# Fitting a helical minibinder to a Legionellales ferric uptake regulation protein

The site on this ferric uptake regulation protein from Legionellales poses a mixed chemical problem. Tyrosines, leucines and prolines offer nonpolar surface, but lysines, arginines and a glutamate lie among them, so a binder has to cover the former while accommodating the charges.

Target sequence: MSYPVSFLEYCTLLKLRLTSMRKEILYILWQAKKPLKAYEILEALLKINPNAKPPTVYRALLFFVTQNMVHKIESIQSYTLCSEPEKNLFSEVLMVCNSCHEVVETYDAMMQALVLNIAAKNDFKLKQHVIELKGVCHKCAV

Starting binder: QITEEEIKEMLDAFFDWMEQEMEQYEEQFGGGGESEEEEELYDEELDQEFRELNQLYPELMALFEEARQ

This is the structural model for those sequences.
């Protein structure tokens, strides 16, 4: 399989060793302009790797999520590339449009501090997480 | 007749079900290995263990294709 140079450079910056199938899955997400559901990823993958199976796709996505390469967006059951995976942010905010499923990634240090303080006041050990905010983007708001 | 939205819900449920089954399997038998080769072998074991799930998925996708037309 021949990949664009820009994708190969992206893979090199991540400094992760990827199996052939995991690289194919990552490339599908790289080409997407929107979040994809697991079945959409598998549908695309079967066109280039007819032996792909659902458990393998799930495991690759789990690997990417744990490596901060991909976000799982629970509210729309979809996956998208993390725009700045090297930052490894502790409390990232995803704003999700209910209409078009466009996702805006953002981070705010003051918000993180408030969330950590709330957790501490309740003796709750907070782990690395994502905060999903549901709403409607400017393009879908009329 | 099954709508496109109903099939999408079934596909979402299928992947949720598969996720639960895989979590139970990995808890009982452990995860993959530490090398790329060991990870690939574990993926092959999962494909064999979950043959029934793998056989159901094409049927769901056929319904999805039909509903999209």
């Amino acid at each position: 399989m021949s990949y664009p140079v820009s994708f190969l450079e992206y893979c090199t910056l991540l400094k992760l060793r990827l199996t052939s199938m995991r690289k194919e899955i990552l490339y599908i997400l790289w080409q997407a302009k929107k979040p994809l559901k697991a079945y959409e990823i598998l549908e695309a993958l079967l066109k280039i790797n007819p032996n792909a199976k659902p458990p393998t796709v799930y495991r690759a996505l789990l690997f990417f999520v744990t490596q901060n390469m991909v976000h799982k967006i629970e509210s729309i059951q979809s996956y998208t590339l993390c725009s700045e995976p090297e930052k490894n942010l502790f409390s990232e905010v995803l704003m999700v449009c209910n209409s078009c499923h466009e996702v805006v990634e953002t981070y705010d240090a003051m918000m993180q501090a408030l969330v950590l303080n709330i957790a501490a006041k309740n003796d709750f050990k907070l782990k690395q997480h994502v905060i999903e905010l549901k709403g409607v983007c400017h393009k879908c708001a009329v | 007749q099954i709508t496109e939205e109903e099939i999408k819900e079934m596909l979402d449920a299928f992947f949720d079900w598969m996720e639960q089954e895989m979590e139970q399997y990995e808890e009982q038998f452990g995860g993959g290995g530490e090398s790329e080769e060991e990870e690939e072998l574990y993926d092959e074991e999962l494909d064999q263990e979950f043959r029934e799930l793998n056989q159901l998925y094409p049927e769901l996708m056929a319904l999805f294709e039909e509903a999209r037309q």

The starting design, a 69-residue minibinder, laid two helices across this surface. Each trial made one or more swaps in the current lead, the best binder up to that point. All structures and binding outcomes here were computed, not measured.

## Trial 1: F64→L

F64, on the binder's second helix, rested against target Y39. With F64→L, the binder was predicted to rank above the starting design, and it became the current lead. The leucine hardly reached Y39, but binder Y57 gained contact with that ring and a hydrogen bond to the target's E43 backbone. The smaller residue may have let its neighbours settle closer.

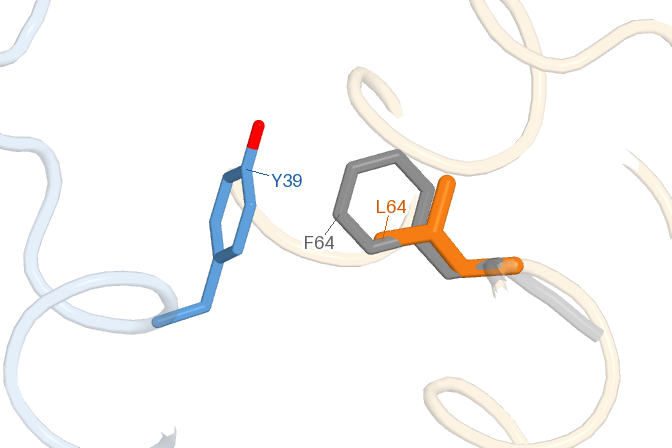
F64→L beside target Y39, with the old side chain gray, the new one orange and target residues blue. Throughout, dashed lines are the polar contacts of just the one model drawn; only those that persist from model to model count as bonds in the text.

## Trial 2: M18→F/E36→D/L46→A

Binder M18 lay against target P54, P55 and Y58, E36 met target T19 and S20, and L46 covered target P55 and R59. Predicted binding after these swaps was worse than the current lead's. F18 kept methionine's partners, while D36 and A46 only grazed theirs. Lost nonpolar coverage at position 46 was a plausible cost, though no swap was isolated.

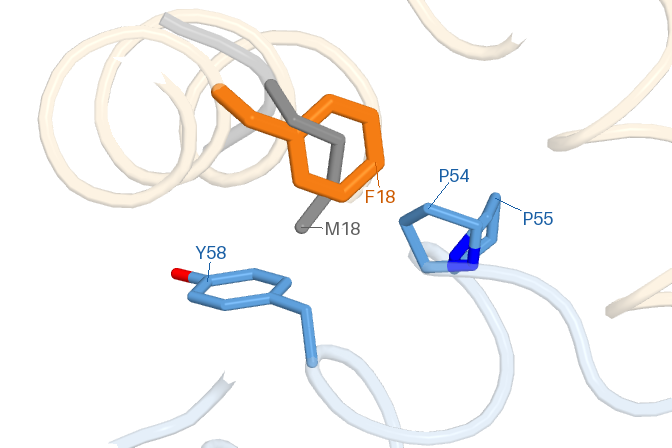
M18→F with target P54, P55 and Y58.

## Trial 3: D12→E

D12, on the binder's first helix, formed a salt bridge with target K37 and touched target Q77. Once D12→E was introduced, the modelled interaction weakened. Glutamate kept the bridge but leaned toward Y39, and binder D16 lost its hydrogen bond to Q77. The charge being unchanged, the extra methylene probably spoiled the fit.

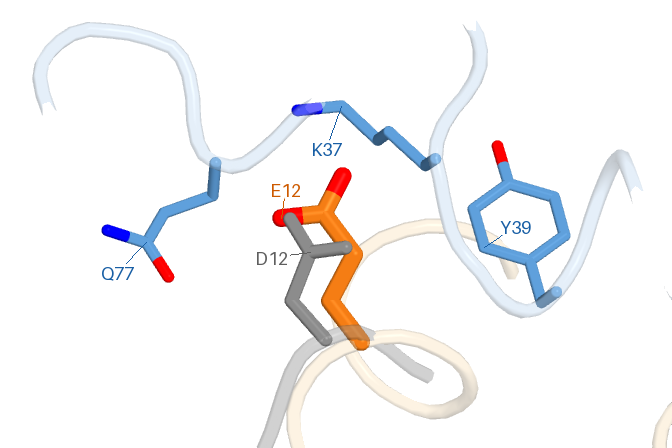
D12→E among target K37, Y39 and Q77.

## Trial 4: D12→E/M18→F/E26→V

Binder D12 paired with target K37, M18 sat against the target's two prolines and Y58, and E26 bridged to target R59. The sequence containing all three swaps was predicted to bind far more loosely. E12 again abandoned Q77, F18 kept the same partners, and V26 had no lasting target contact. Losing an acid beside R59 may have compounded the cost already seen at position 12.

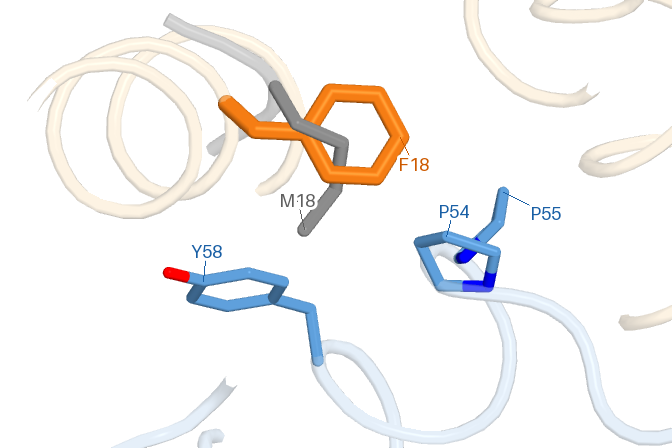
M18→F against target P54, P55 and Y58.

## Trial 5: Y57→F

Binder Y57 touched target Y39, L42 and P54 and hydrogen-bonded to the backbone of Y39 and E43. If tested, Y57→F would be expected to come out about level with the current lead, which was retained. Phenylalanine lost the hydrogen bonds but kept the nonpolar contacts, suggesting that the ring mattered more than the hydroxyl in this design.

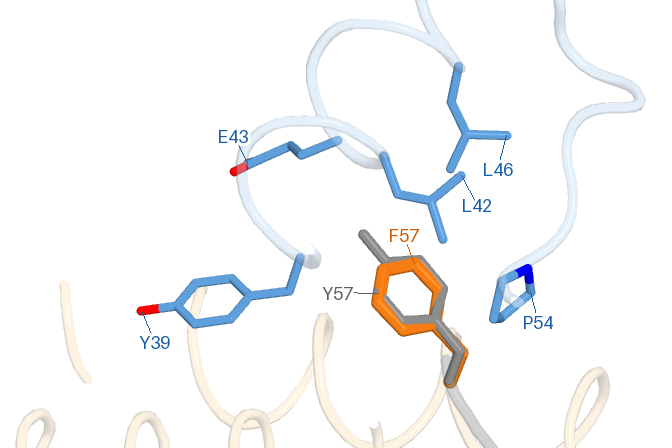
Y57→F among target Y39, L42, E43, L46 and P54.

## Trial 6: F15→D/E36→D/D47→E

Binder F15 nestled among target A38, Y39, L42 and P54. Binder E36 contacted target T19 and S20, and D47 only brushed target K53. With these swaps, the binder likely ranked above the current lead, and all three were carried forward.

D15 hydrogen-bonded to the backbone of A38 and Y39 and to Y58. Backbone amides and a tyrosine hydroxyl are good donors for a carboxylate, which may explain how an acid could replace a ring. D36 added a hydrogen bond to the S20 backbone, and E47 made a salt bridge with K53, so the credit could not be assigned to one swap.

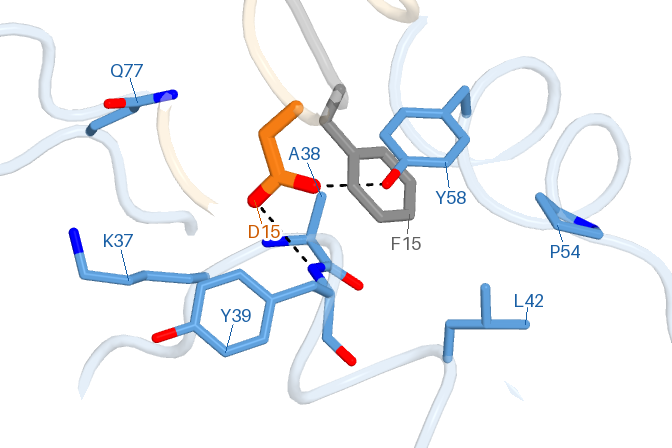
F15→D with target A38, Y39, L42, P54 and Y58.

## Trial 7: L11→Y/E23→Y/E26→L

Binder L11 leaned on target Y39, E23 skimmed target L62, and E26 touched L62 while bridging to target R59. Computed binding after these swaps was far worse than the current lead's. Y11 still met Y39 and Y23 remained peripheral, but L26 kept only L62, and binder D15 lost its backbone hydrogen bonds. Both the missing salt bridge and a disturbance from the bulkier Y11 could have contributed.

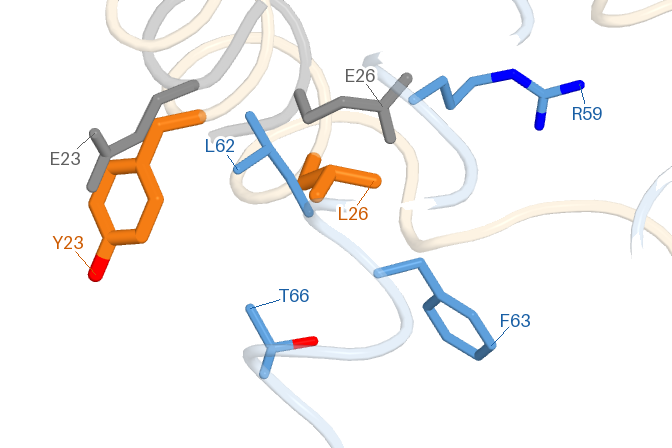
E26→L and E23→Y near target R59, L62, F63 and T66.

## Trial 8: E23→K/E47→N/M61→F

Binder E23 lay at the fringe of target L62, E47 paired with target K53, and M61 touched target E43. Once these swaps were introduced, the predicted interaction strengthened, and this design became the current lead.

F61 spread across target Y39, L42, E43 and L46, K23 settled against L62, and N47 touched K53 without the salt bridge. Binder D36 also gained a bridge to target R17. The ring's wider coverage of nonpolar surface was an attractive explanation, but it was never tried alone.

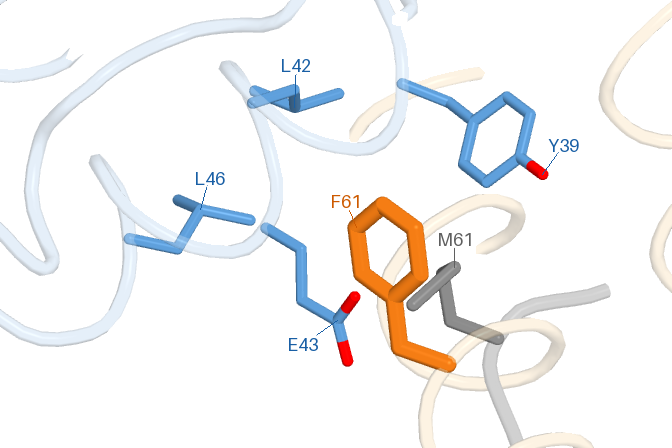
M61→F against target Y39, L42, E43 and L46.

## Trial 9: Y57→W

Binder Y57 now touched target L42, P54 and Y58, hydrogen-bonding to the last. The sequence containing Y57→W was modelled as binding more loosely. Tryptophan added contact with Y39 but lost the hydrogen bond, and binder L53 came away from P54. Since phenylalanine had been tolerated earlier, bulk seemed a likelier problem than the missing hydroxyl.

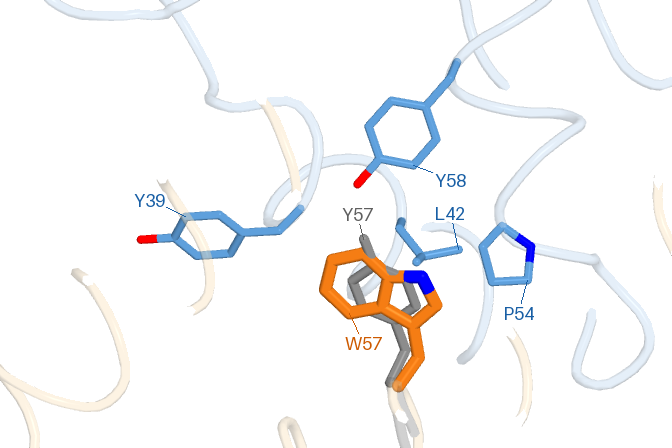
Y57→W among target Y39, L42, P54 and Y58.

## Trial 10: L11→D

Binder L11 made a nonpolar contact with target Y39. If tested, L11→D would be expected to fall far behind the current lead. The complex could not be modelled reliably, so there were no contacts to interpret. On chemical grounds, a short, charged side chain would be a poor cover for an aromatic ring.

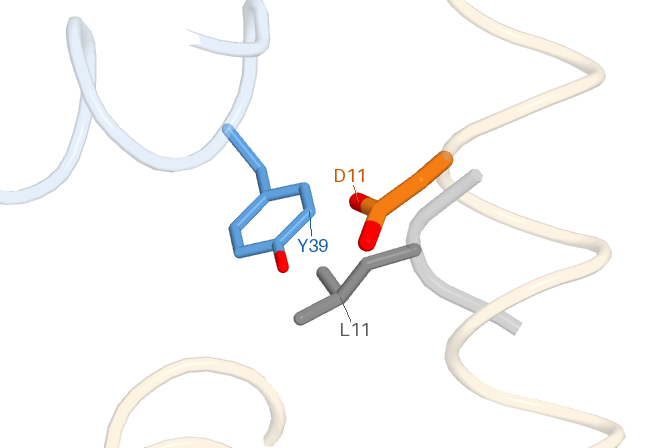
L11→D beside target Y39.

## Trial 11: D43→Y

D43, on the binder's second helix, formed a salt bridge with target R59. With D43→Y, the binder was predicted to rank far below the current lead. Tyrosine lay against the arginine but could not balance its charge, and binder D36 lost its bridge to R17. Binder E26 picked up a bridge to R59, apparently without making up for a compact acid at position 43.

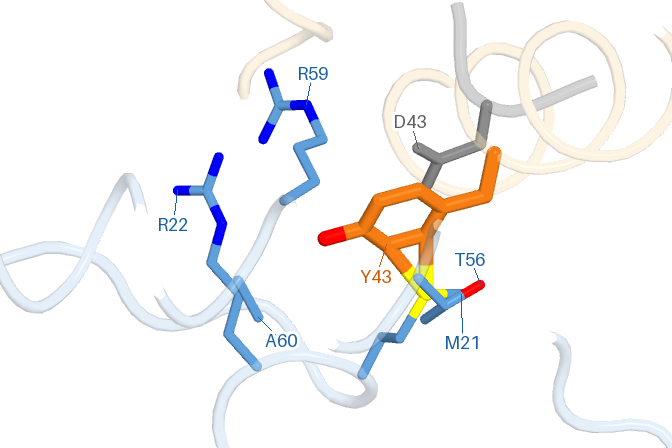
D43→Y near target R22, T56, R59 and A60.

## Trial 12: L11→E/E19→G/F61→E

Binder L11 and F61 both touched target Y39, with F61 also covering target L42, E43 and L46, while E19 paired with target K72. Predicted binding after these swaps was far worse than the current lead's. E11 and E61 both put negative charge near the target's E43, and E61 lost both leucine contacts. Glycine removed the K72 bridge and may also have loosened the first helix. Any of these could have been costly.

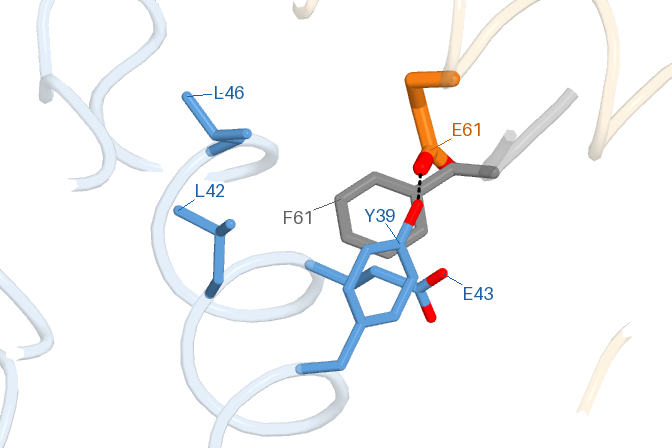
F61→E facing target Y39, L42, E43 and L46.

## Trial 13: R68→K

R68, near the binder's C terminus, bridged to target E43. Once R68→K was introduced, the computed interaction persisted essentially unaltered, and the current lead stayed. Lysine made no persistent target contact, so this bridge at the edge of the interface probably contributed little.

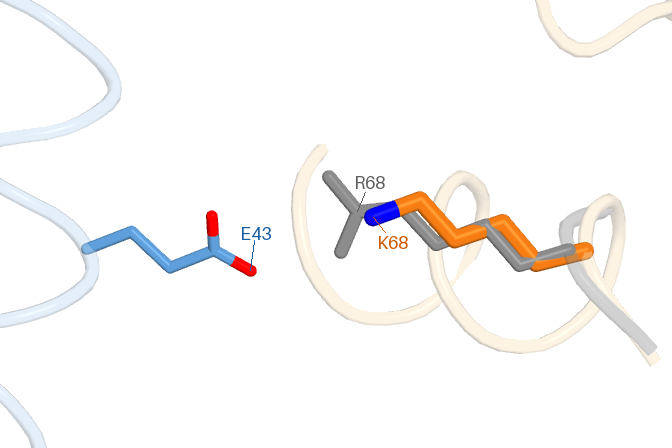
R68→K near target E43.

## Trial 14: D12→E/D36→W/L46→V

Binder D12 engaged target K37 and Q77, D36 paired with target R17, and L46 covered target P55 and R59. The sequence containing these swaps was predicted to bind far more loosely. E12 kept only its salt bridge, W36 traded R17 for contact with T19, and V46 no longer reached R59. Losses at three separate places may have added up.

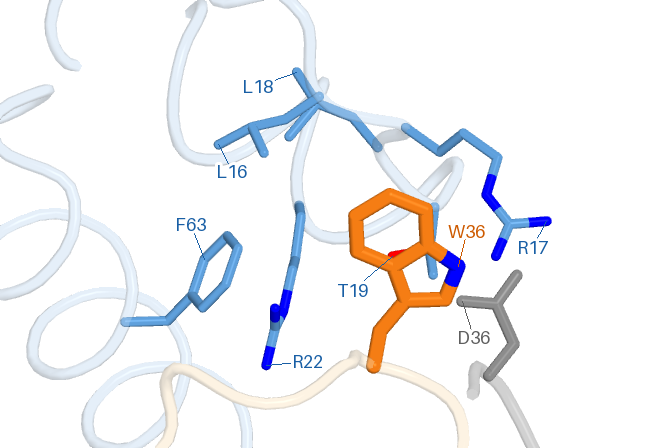
D36→W near target R17, T19 and R22, with the old binder laid onto the new pose.

## Trial 15: D12→N/E39→A/L46→K

Binder D12 and E39 bridged to target K37 and R59 respectively, and L46 lay over target P55 and R59. If tested, this variant would be expected to finish far behind the current lead. N12 and A39 still touched K37 and R59 but without salt bridges, and K46 made no stable contact. Removing two acids and adding a base probably suited this positively charged surface poorly.

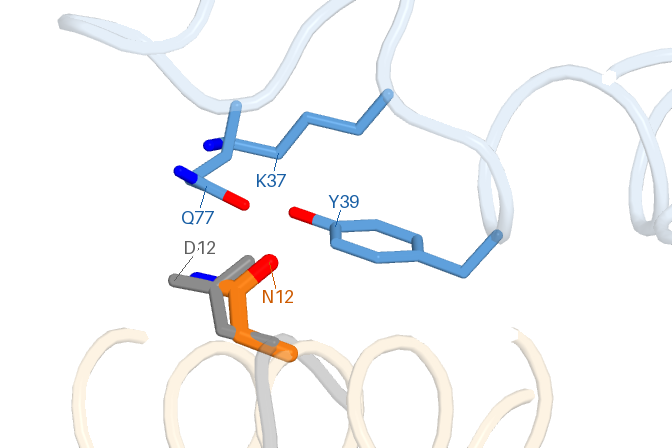
D12→N among target K37, Y39 and Q77.

## Trial 16: E19→K

E19, on the binder's first helix, formed a salt bridge with target K72. With E19→K, the binder likely ranked below the current lead. Lysine found target Y58 and Y79 and hydrogen-bonded to Q77, but it put positive charge beside K72. The switch from attraction to repulsion probably outweighed the new contacts.

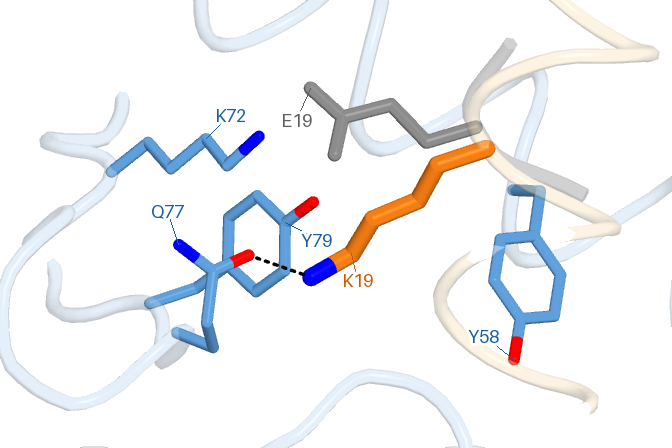
E19→K among target Y58, K72, Q77 and Y79.

## The resulting design

The best design came from trial 8 and carried F15→D/E23→K/E36→D/D47→N/M61→F/F64→L relative to the start. It was predicted to bind far better than the starting design, with a confidently modelled interface.

Its sequence: QITEEEIKEMLDAFDDWMEQEMKQYEEQFGGGGESDEEEELYDEELNQEFRELNQLYPELFALLEEARQ

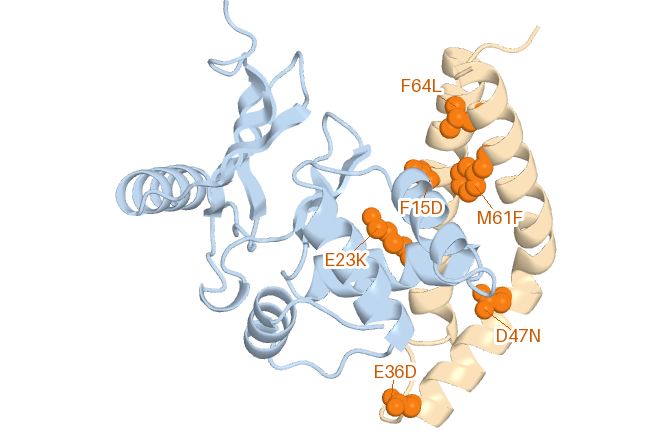
The whole final complex, with the target pale blue, the binder pale orange and side chains that differ from the start as orange spheres.

## What this target wants from a binder

The predictions favored acids facing the target's basic residues. Single swaps supported binder D43 at R59, E19 at K72, and aspartate over glutamate at position 12, beside K37. Binder E39 at R59, D36 at R17, and D15 at the A38 and Y39 backbone fitted the design's polar network, though their evidence came from combined swaps.

Over the nonpolar surface, the predictions favored binder L11 against Y39, tyrosine at position 57 (phenylalanine did about as well in an earlier lead), and leucine over phenylalanine at 64. Less directly, they supported F61 across the target's Y39, L42 and L46, and the binder's own L46 over P55 and R59. Position 68 accepted either arginine or lysine.

The changes to avoid, by these predictions, were acids at binder position 11, a base facing K72, tryptophan at 57, and stripping acids from around R59.